The target is a bacterial NIPSNAP domain-containing protein, or possibly one domain of it. Its binding site spans strands and neighbouring helices, offering aromatic side chains, exposed backbone and several acidic residues.

Target sequence: MFSEMSVQMQSGKTRFAGKMFKRFSLPMFLLFLLSANLFAQEHYTEGNVRVVNFYRTKPGQFDNYMKYLRANFLPTQEEAKKQGLIAGYSILLNTPVDQDDWDVAVVAIYKNFGNALDYNQADEDKMKKIQESHYKTSDEQKLDEMTSKRFDMRTYIGTKYLREVTLKPLK

The starting design is a 66-residue minibinder with three helices: GLYKNMMKKATDKERRVLRRAIRAIERYEAEVAAEEAGDDDDSDDEKKERKLRLRMALNALQALQT

This is the structural model for those sequences.
């Protein structure tokens, strides 16, 4: 339950001697160089960012869920892509390894983390209008009723934010 | 409230995700209100993190609705 960090007071006599202070700053410079190397990646280039939502369909509901995605996810994501809100989308299927594993993944594709994770009010307003146009309502209660039907067909498992990379060619 | 039907149908795990997202949105709205009242001394980095948390909360809501 402790959320506060104490300011530490030190005893400082160990730096009293008149030793060379230029040697003291060299280790800090090396640490900065090591940190800079963490930002420069020589083995790969970075590509698109994928926001992947994982689901598990309930018994007997796989076809119903795919039909629901075709009717609702496809047209709204096509419009979002046309408006430049996403770079693309895809659906992935998996043979689950146990009852807690996913069988359907829904992917939104962005050009970079900024597009995937930065809040932009104008983009959120555009997405809201796409949804309202598709469902033919702006009533929040009605939208909740219509979109909550997905809970009858599948369980949400989790979300991952993935960056696609391409290995650089060998020389 | 606003997500009443989702909350009824959700598993315990999905409800935790929904509540966490709602709290993040409410926290963002409160921080923006404080900023508009002139109480904001946050750095640019703190404002950026606040928007990141909002975007992740909105992404979580969209995931629950997909």
């Amino acid at each position: 339950m402790f959320s506060e960090m104490s300011v530490q007071m030190q005893s400082g006599k160990t730096r009293f001697a008149g030793k060379m202070f230029k040697r003291f700053s060299l280790p800090m410079f090396l640490l900065f160089l090591l940190s800079a190397n963490l930002f420069a990646q020589e083995h790969y280039t970075e590509g698109n960012v994928r926001v992947v939502n994982f689901y598990r369909t309930k018994p007997g509901q796989f076809d119903n869920y795919m039909k629901y995605l075709r009717a609702n996810f496809l047209p709204t994501q096509e419009e979002a892509k046309k408006q430049g809100l996403i770079a693309g989308y895809s659906i992935l299927l998996n043979t689950p390894v146990d009852q807690d594993d996913w069988d359907v993944a829904v992917v939104a594709i962005y050009k970079n983390f900024g597009n995937a994770l930065d809040y932009n009010q104008a983009d959120e307003d555009k997405m809201k209008k796409i949804q309202e146009s598709h469902y033919k309502t702006s009533d929040e209660q009605k939208l909740d009723e219509m979109t909550s039907k997905r809970f009858d067909m599948r369980t949400y498992i989790g979300t991952k934010y993935l960056r696609e990379v391409t290995l650089k060619p060998l020389k | 409230g606003l997500y009443k039907n989702m909350m009824k149908k959700a598993t315990d795990k999905e409800r935790r995700v929904l509540r966490r997202a709602i709290r993040a949105i409410e926290r963002y709205e409160a921080e923006v209100a404080a900023e508009e009242a002139g109480d904001d001394d946050d750095s640019d980095d703190e404002k950026k993190e606040r928007k990141l948390r909002l975007r992740m909360a909105l992404n979580a809501l969209q995931a629950l609705q997909t």

The binder's first two helices meet the target around Phe151 and Tyr156. Its third runs from the target's Tyr119 towards Arg150, where the binder's tail settles. Each trial alters the parent, meaning the best design so far. All structures and effects on binding are a prediction model's plausible estimates, and none has been measured.

## Trial 1: Leu2Ile, Leu54Ala, Arg55Tyr

Binder Leu2, in the opening loop, touches target Glu140. In the third helix, Leu54 rests on target Tyr119, while Arg55 forms a salt bridge with target Glu124 and hydrogen bonds to the nearby backbone. Probably, substituting isoleucine, alanine and tyrosine leaves the binder holding the target less tightly in the model.

Ile2 keeps its contact, but Ala54 loses its own. The new tyrosine lies along target residues 116 to 119 without arginine's polar bonds, so lost charge pairing may contribute. The parent stays.

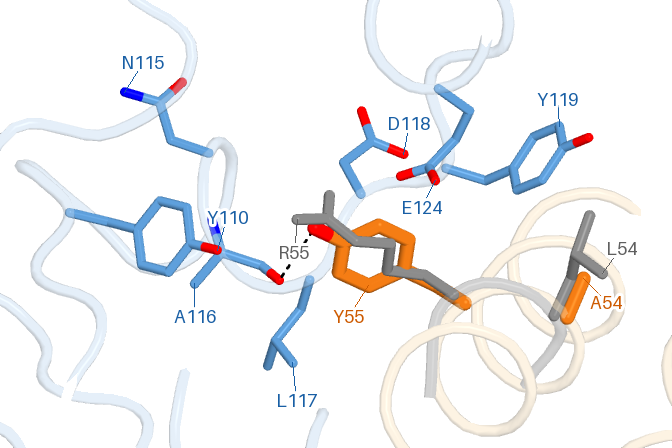
Arg55Tyr and Leu54Ala near target Tyr119 and Glu124, with old side chains gray, new ones orange and target residues blue. Each close-up shows one of several predicted models, with close polar atoms joined by dashes; the description keeps to bonds found in a majority of the models.

## Trial 2: Met6Phe, Met56Trp, Thr66Asp

Binder Met6 touches target Ser148 and Phe151, Met56 meets target Tyr161, and the terminal Thr66 nestles against target Tyr55, Phe73 and Val106. By the model's reckoning, this variant is a far weaker binder than the parent.

It cannot be placed reliably and is dropped. A charged side chain in largely nonpolar surroundings could be costly, as could the bulkier rings.

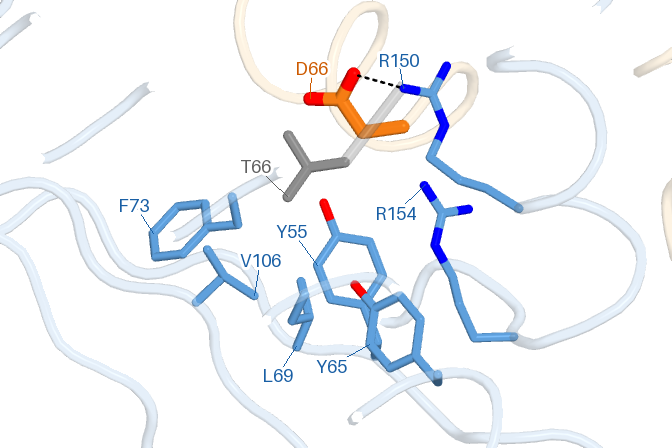
Thr66Asp among target Tyr55, Phe73, Val106 and Arg150.

## Trial 3: Arg55Ala, Leu58Tyr, Leu64Lys

Along the binder's third helix, Arg55 pairs with target Glu124, Leu58 touches target Tyr119 and Glu124, and Leu64 lies against target Phe151 and Tyr156. These substitutions seem to diminish predicted affinity greatly.

Ala55 reaches only target Leu117, Tyr58 only target Tyr119, and Lys64 finds no lasting partner. Losing both a salt bridge and hydrophobic packing probably explains the drop, and the parent is retained.

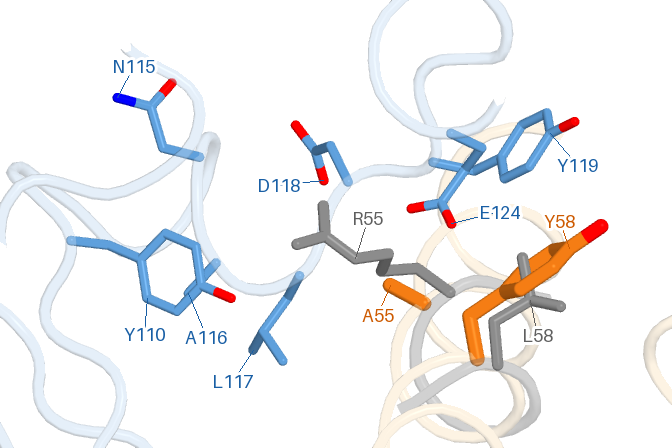
Arg55Ala and Leu58Tyr beside target Leu117, Tyr119 and Glu124.

## Trial 4: Met6Leu, Lys9Glu, Val17Thr

In the binder's first helix, Met6 and Lys9 touch target Ser148 and Phe151, and Lys9 forms a salt bridge with target Asp152. Val17, in the second helix, meets target Tyr156. Following the substitutions, predicted binding is sharply reduced.

Leu6 and Thr17 keep their aromatic partners, but Glu9 puts a negative charge beside Asp152. Turning attraction into repulsion is a likely contributor. Nothing is carried forward.

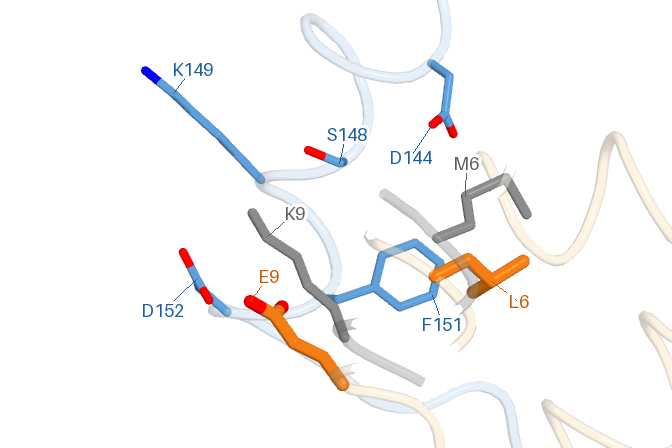
Lys9Glu and Met6Leu near target Ser148, Phe151 and Asp152.

## Trial 5: Glu14Ala, Leu54Phe

Glu14, in the binder's second helix, lies against target Phe151, Thr155 and Tyr156 and hydrogen bonds to the Tyr156 backbone. Binder Leu54 touches target Tyr119. In the prediction, the pair appears to compromise binding severely and is discarded.

Phe54 still meets Tyr119, whereas Ala14 only grazes the target, and binder Val17 loses Tyr156. Alanine is probably too short to fill glutamate's place, and its side chain cannot hydrogen bond.

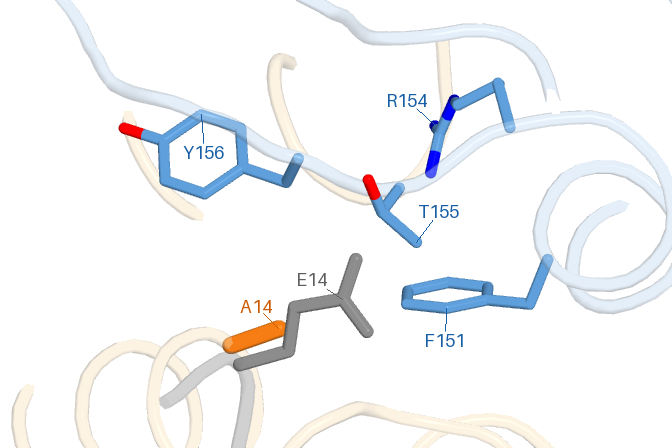
Glu14Ala beside target Phe151, Thr155 and Tyr156.

## Trial 6: Glu14His, Leu58Val

Histidine replaces the binder glutamate bonded to target Tyr156, and valine shortens the leucine touching target Tyr119 and Glu124. Carrying both, the binder is expected to bind far worse than the parent, which stays.

No dependable complex emerges. Histidine can hydrogen bond, but may lack the reach and charge needed here; valine also suits helices less well than leucine.

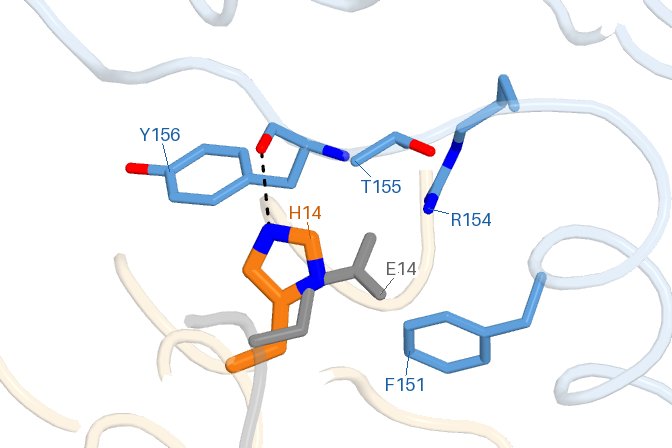
Glu14His near target Phe151, Arg154 and Tyr156.

## Trial 7: Glu14Phe, Leu54Ile

Binder Glu14, next to the rings of target Phe151 and Tyr156, becomes aromatic itself, while Leu54, on target Tyr119, becomes its isomer. The model suggests that this leaves the binder attached much less tightly.

The variant has no trustworthy placement and is set aside. Aromatic neighbours do not guarantee room for another ring, and phenylalanine cannot supply glutamate's hydrogen bond.

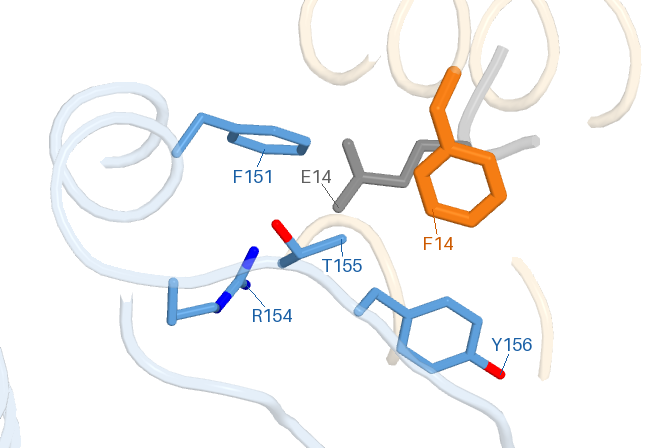
Glu14Phe near target Phe151 and Tyr156, with the variant laid onto the parent's pose.

## Trial 8: Ala10Tyr, Val17Tyr, Gln65Leu

Binder Ala10, in a loop, touches target Phe151, Val17 touches target Tyr156, and the backbone of Gln65 hydrogen bonds to target Arg150. By the model's reckoning, the variant is a much weaker binder than the parent.

Its contacts cannot be read with confidence. Tyrosines in place of small residues might crowd the interface, though no substitution can be singled out. The parent stands.

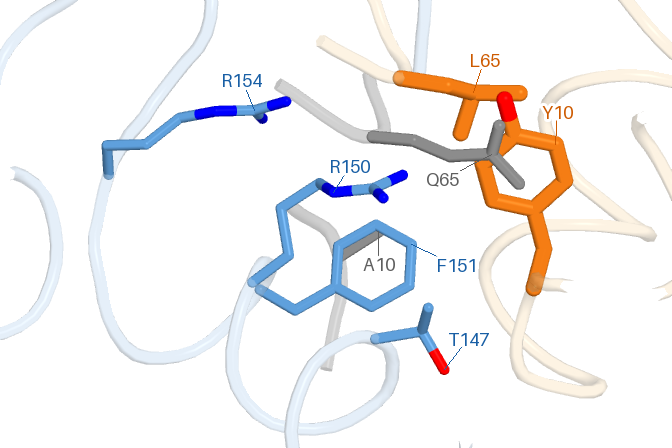
Gln65Leu and Ala10Tyr near target Thr147, Arg150 and Phe151.

## Trial 9: Glu14Lys, Leu64Phe

Binder Glu14 and Leu64 both lean on target Phe151 and Tyr156. Reversing the charge of the first and enlarging the second seems to diminish computed affinity drastically.

The model finds no convincing arrangement, and neither change is kept. Both alter the same patch, so either could spoil its fit.

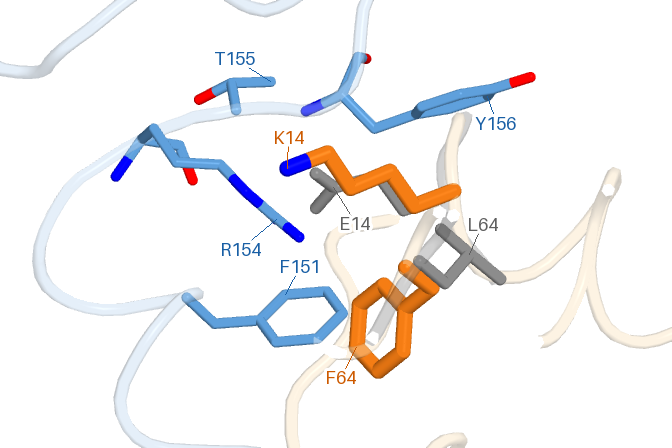
Glu14Lys and Leu64Phe, overlaid on the parent's pose, beside target Phe151, Arg154 and Tyr156.

## Trial 10: Leu52Ile, Asn59His

In the binder's third helix, Leu52 touches target Leu117, and Asn59 hydrogen bonds to target Tyr161 and the backbone of target Ala116. Following these substitutions, modelled binding is enhanced.

Ile52 still meets Leu117. His59 keeps the bond to Ala116 and trades the one to Tyr161 for packing against target Val51, Tyr110 and Tyr161. Its ring plausibly fills this partly aromatic recess better, although isoleucine may also contribute. This variant becomes the parent.

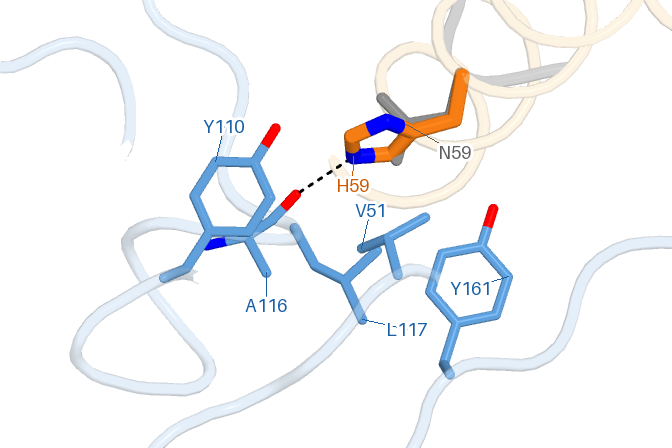
Asn59His among target Val51, Tyr110, Ala116 and Tyr161, with the old binder laid onto the new pose.

## Trial 11: Thr11Ile, Glu14Tyr, Glu35Ser

Binder Thr11, in a loop, just brushes target Thr155, Glu14 still bonds to target Tyr156, and Glu35 has no regular partner. In the prediction, these substitutions appear to compromise binding badly relative to the new parent.

The binding geometry is uncertain, and the variant is dropped. Glu14Tyr is the natural suspect, since it removes the most engaged of these side chains.

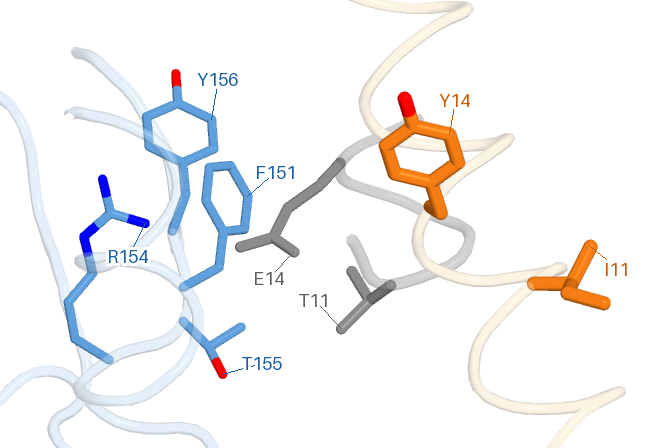
Glu14Tyr and Thr11Ile, overlaid on the parent's pose, near target Thr155 and Tyr156.

## Trial 12: Lys9Tyr, Glu14Gln, His59Tyr

Binder Lys9 pairs with target Asp152, Glu14 touches target Phe151 and Tyr156, and His59 sits against target Val51, Tyr110 and Tyr161. Carrying these substitutions, the binder is predicted to bind far worse than the parent, which remains.

Tyr59 keeps histidine's contacts and adds a hydrogen bond to Tyr110, but the binder shifts, and its Arg55 loses bonds to the target backbone. Tyr9 forfeits the salt bridge, and Gln14 leaves Phe151 while still bonding to Tyr156. That bond is apparently not enough to preserve the fit.

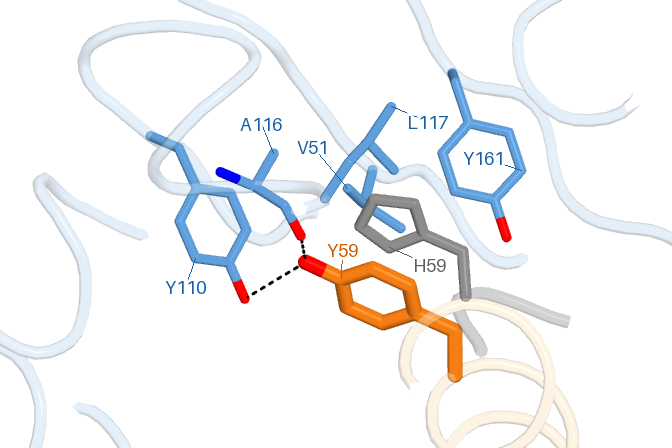
His59Tyr among target Val51, Tyr110, Ala116 and Tyr161.

## Trial 13: Glu29Lys, Glu36Asp

Both glutamates lie in the binder's second helix, without persistent target contacts. Probably, replacing them leaves the modelled binder holding the target about as tightly.

Neither new residue engages the target, which likely explains the indifference, although binder Met6 picks up contact with target Ser148. The parent is kept.

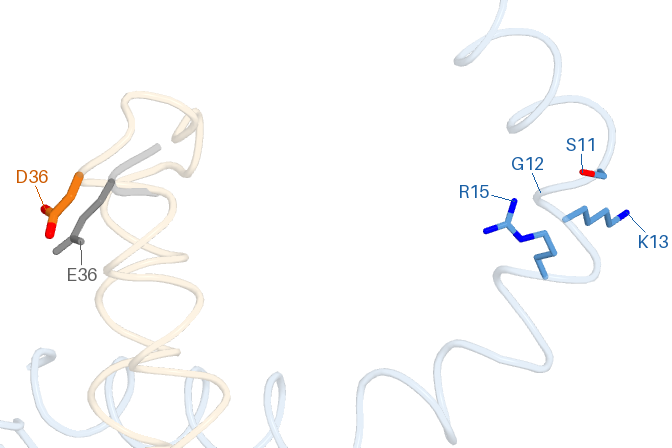
Glu36Asp with target Ser11, Gly12, Lys13 and Arg15.

## Trial 14: Asn5Gly, Glu29Lys

Asn5, in the binder's first helix, touches target Asp144 and Glu145, bonding to Asp144 through both side chain and backbone. Binder Glu29 has no stable partner on the target. By the model's reckoning, this variant is about as good a binder as the parent.

Gly5 keeps the backbone bond, and binder Met6 again gains target Ser148. The asparagine side chain therefore looks dispensable, but the parent stays.

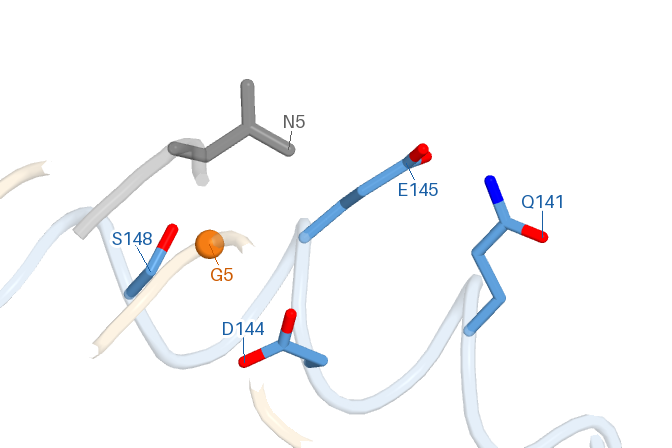
Asn5Gly beside target Asp144, Glu145 and Ser148.

## Trial 15: Ala63Gln, Leu64Pro

Near the end of the binder's third helix, Ala63 touches target Asn53 and Tyr156, and Leu64 touches target Phe151 and Tyr156. Both bond through their backbones to target Arg154. The substitutions seem to diminish predicted affinity steeply and are rejected.

No reliable pose results. Proline may distort the helix that presents these backbone groups, and glutamine may not fit in alanine's space.

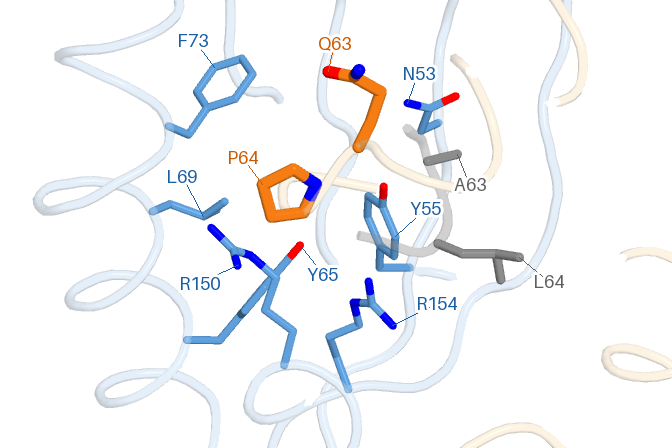
Leu64Pro and Ala63Gln, overlaid on the parent's pose, near target Asn53, Tyr55 and Arg154.

## Trial 16: Met6Phe, Glu14Asn, Glu35Gln

Binder Met6 and Glu14 both touch target Phe151, with Glu14 also bonding to target Tyr156; Glu35 makes no lasting contact. Following the substitutions, computed binding is greatly reduced, so the parent stands.

The binder shifts, and Phe6 meets target Thr147 instead of Phe151. Asn14 touches Tyr156 without the hydrogen bond, perhaps because it is shorter. Losing Phe151 from both positions may loosen this patch.

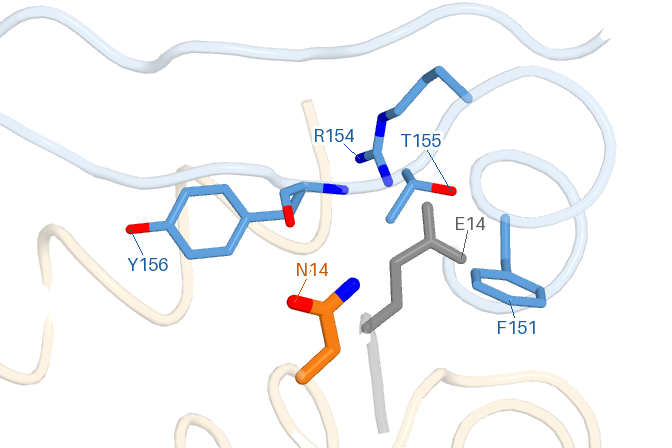
Glu14Asn beside target Phe151, Thr155 and Tyr156.

## Trial 17: Glu14Val, Glu36Leu

Hydrophobic residues replace binder Glu14, at target Phe151 and Tyr156, and Glu36, which has no consistent contact. In the prediction, this appears to compromise binding heavily.

The variant cannot be positioned with confidence and is discarded. Short, nonpolar Val14 is the likelier cause, since it reproduces neither glutamate's shape nor its chemistry.

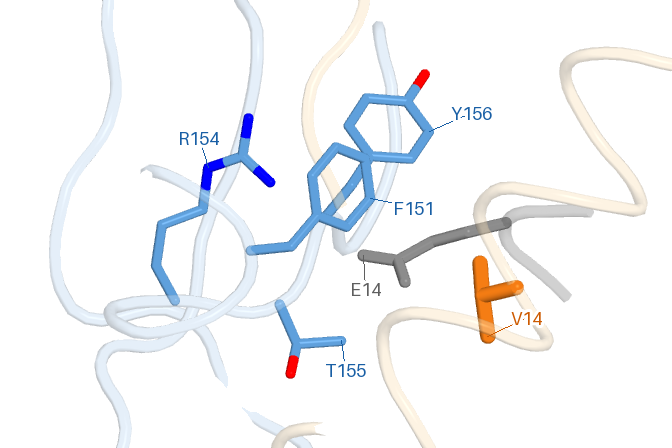
Glu14Val, overlaid on the parent's pose, near target Phe151 and Tyr156.

## Trial 18: Leu2Lys, Leu54Met, Arg55Lys

Binder Leu2 touches target Glu140, and Leu54 touches target Tyr119. Binder Arg55 pairs with target Glu124 and bonds to the backbone of target Asn115, Ala116 and Asp118. Carrying these substitutions, the binder is predicted to bind better than the parent.

Lys2 adds a salt bridge to Glu140, and Met54 stays on Tyr119, now joined by binder Tyr28. Lys55 gives up the backbone bonds but retains its packing and salt bridge, suggesting that charge and reach matter more there. The added charge pair may drive the gain, though it is not tested alone. All three changes are kept.

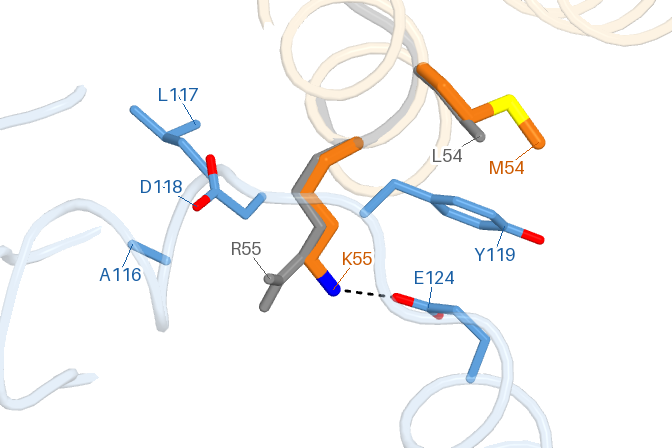
Arg55Lys and Leu54Met near target Tyr119 and Glu124, with the old binder laid onto the new pose.

## What the target wants

The best design adds Leu2Lys, Leu52Ile, Leu54Met, Arg55Lys and Asn59His to the start. Its interface is confidently modelled, and it is predicted to bind better than the starting design.

Final sequence: GKYKNMMKKATDKERRVLRRAIRAIERYEAEVAAEEAGDDDDSDDEKKERKIRMKMALHALQALQT

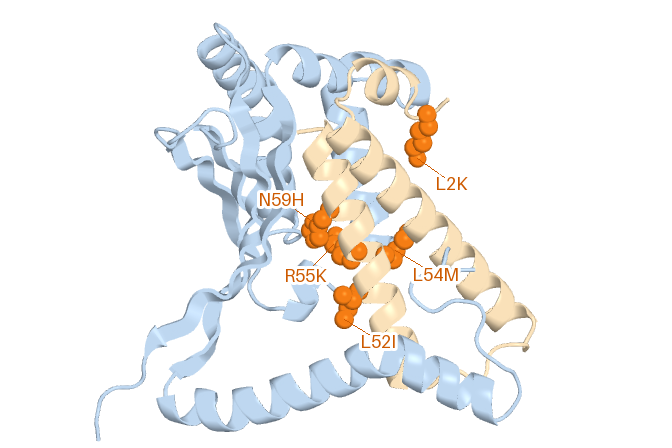
The whole final complex, with the target pale blue, the binder pale orange and side chains that differ from the start as orange spheres.

The predictions favor positive side chains at binder positions 2, 9 and 55, facing target Glu140, Asp152 and Glu124. They also favor glutamate at 14, against target Phe151 and Tyr156: every replacement fares far worse, although each comes with other substitutions.

Along the binder's third helix, they favor aliphatic residues or methionine at 52, 54 and 58 against target Leu117 and Tyr119, and histidine at 59 for packing combined with a hydrogen bond. Binder Ala63, Leu64 and Thr66 are best retained, while positions 5, 29 and 36 tolerate at least some change.

The combined substitutions argue against an acid facing target Asp152, charged side chains at binder positions 64 and 66, proline in the third helix, and added aromatic bulk around target Phe151 and Tyr156.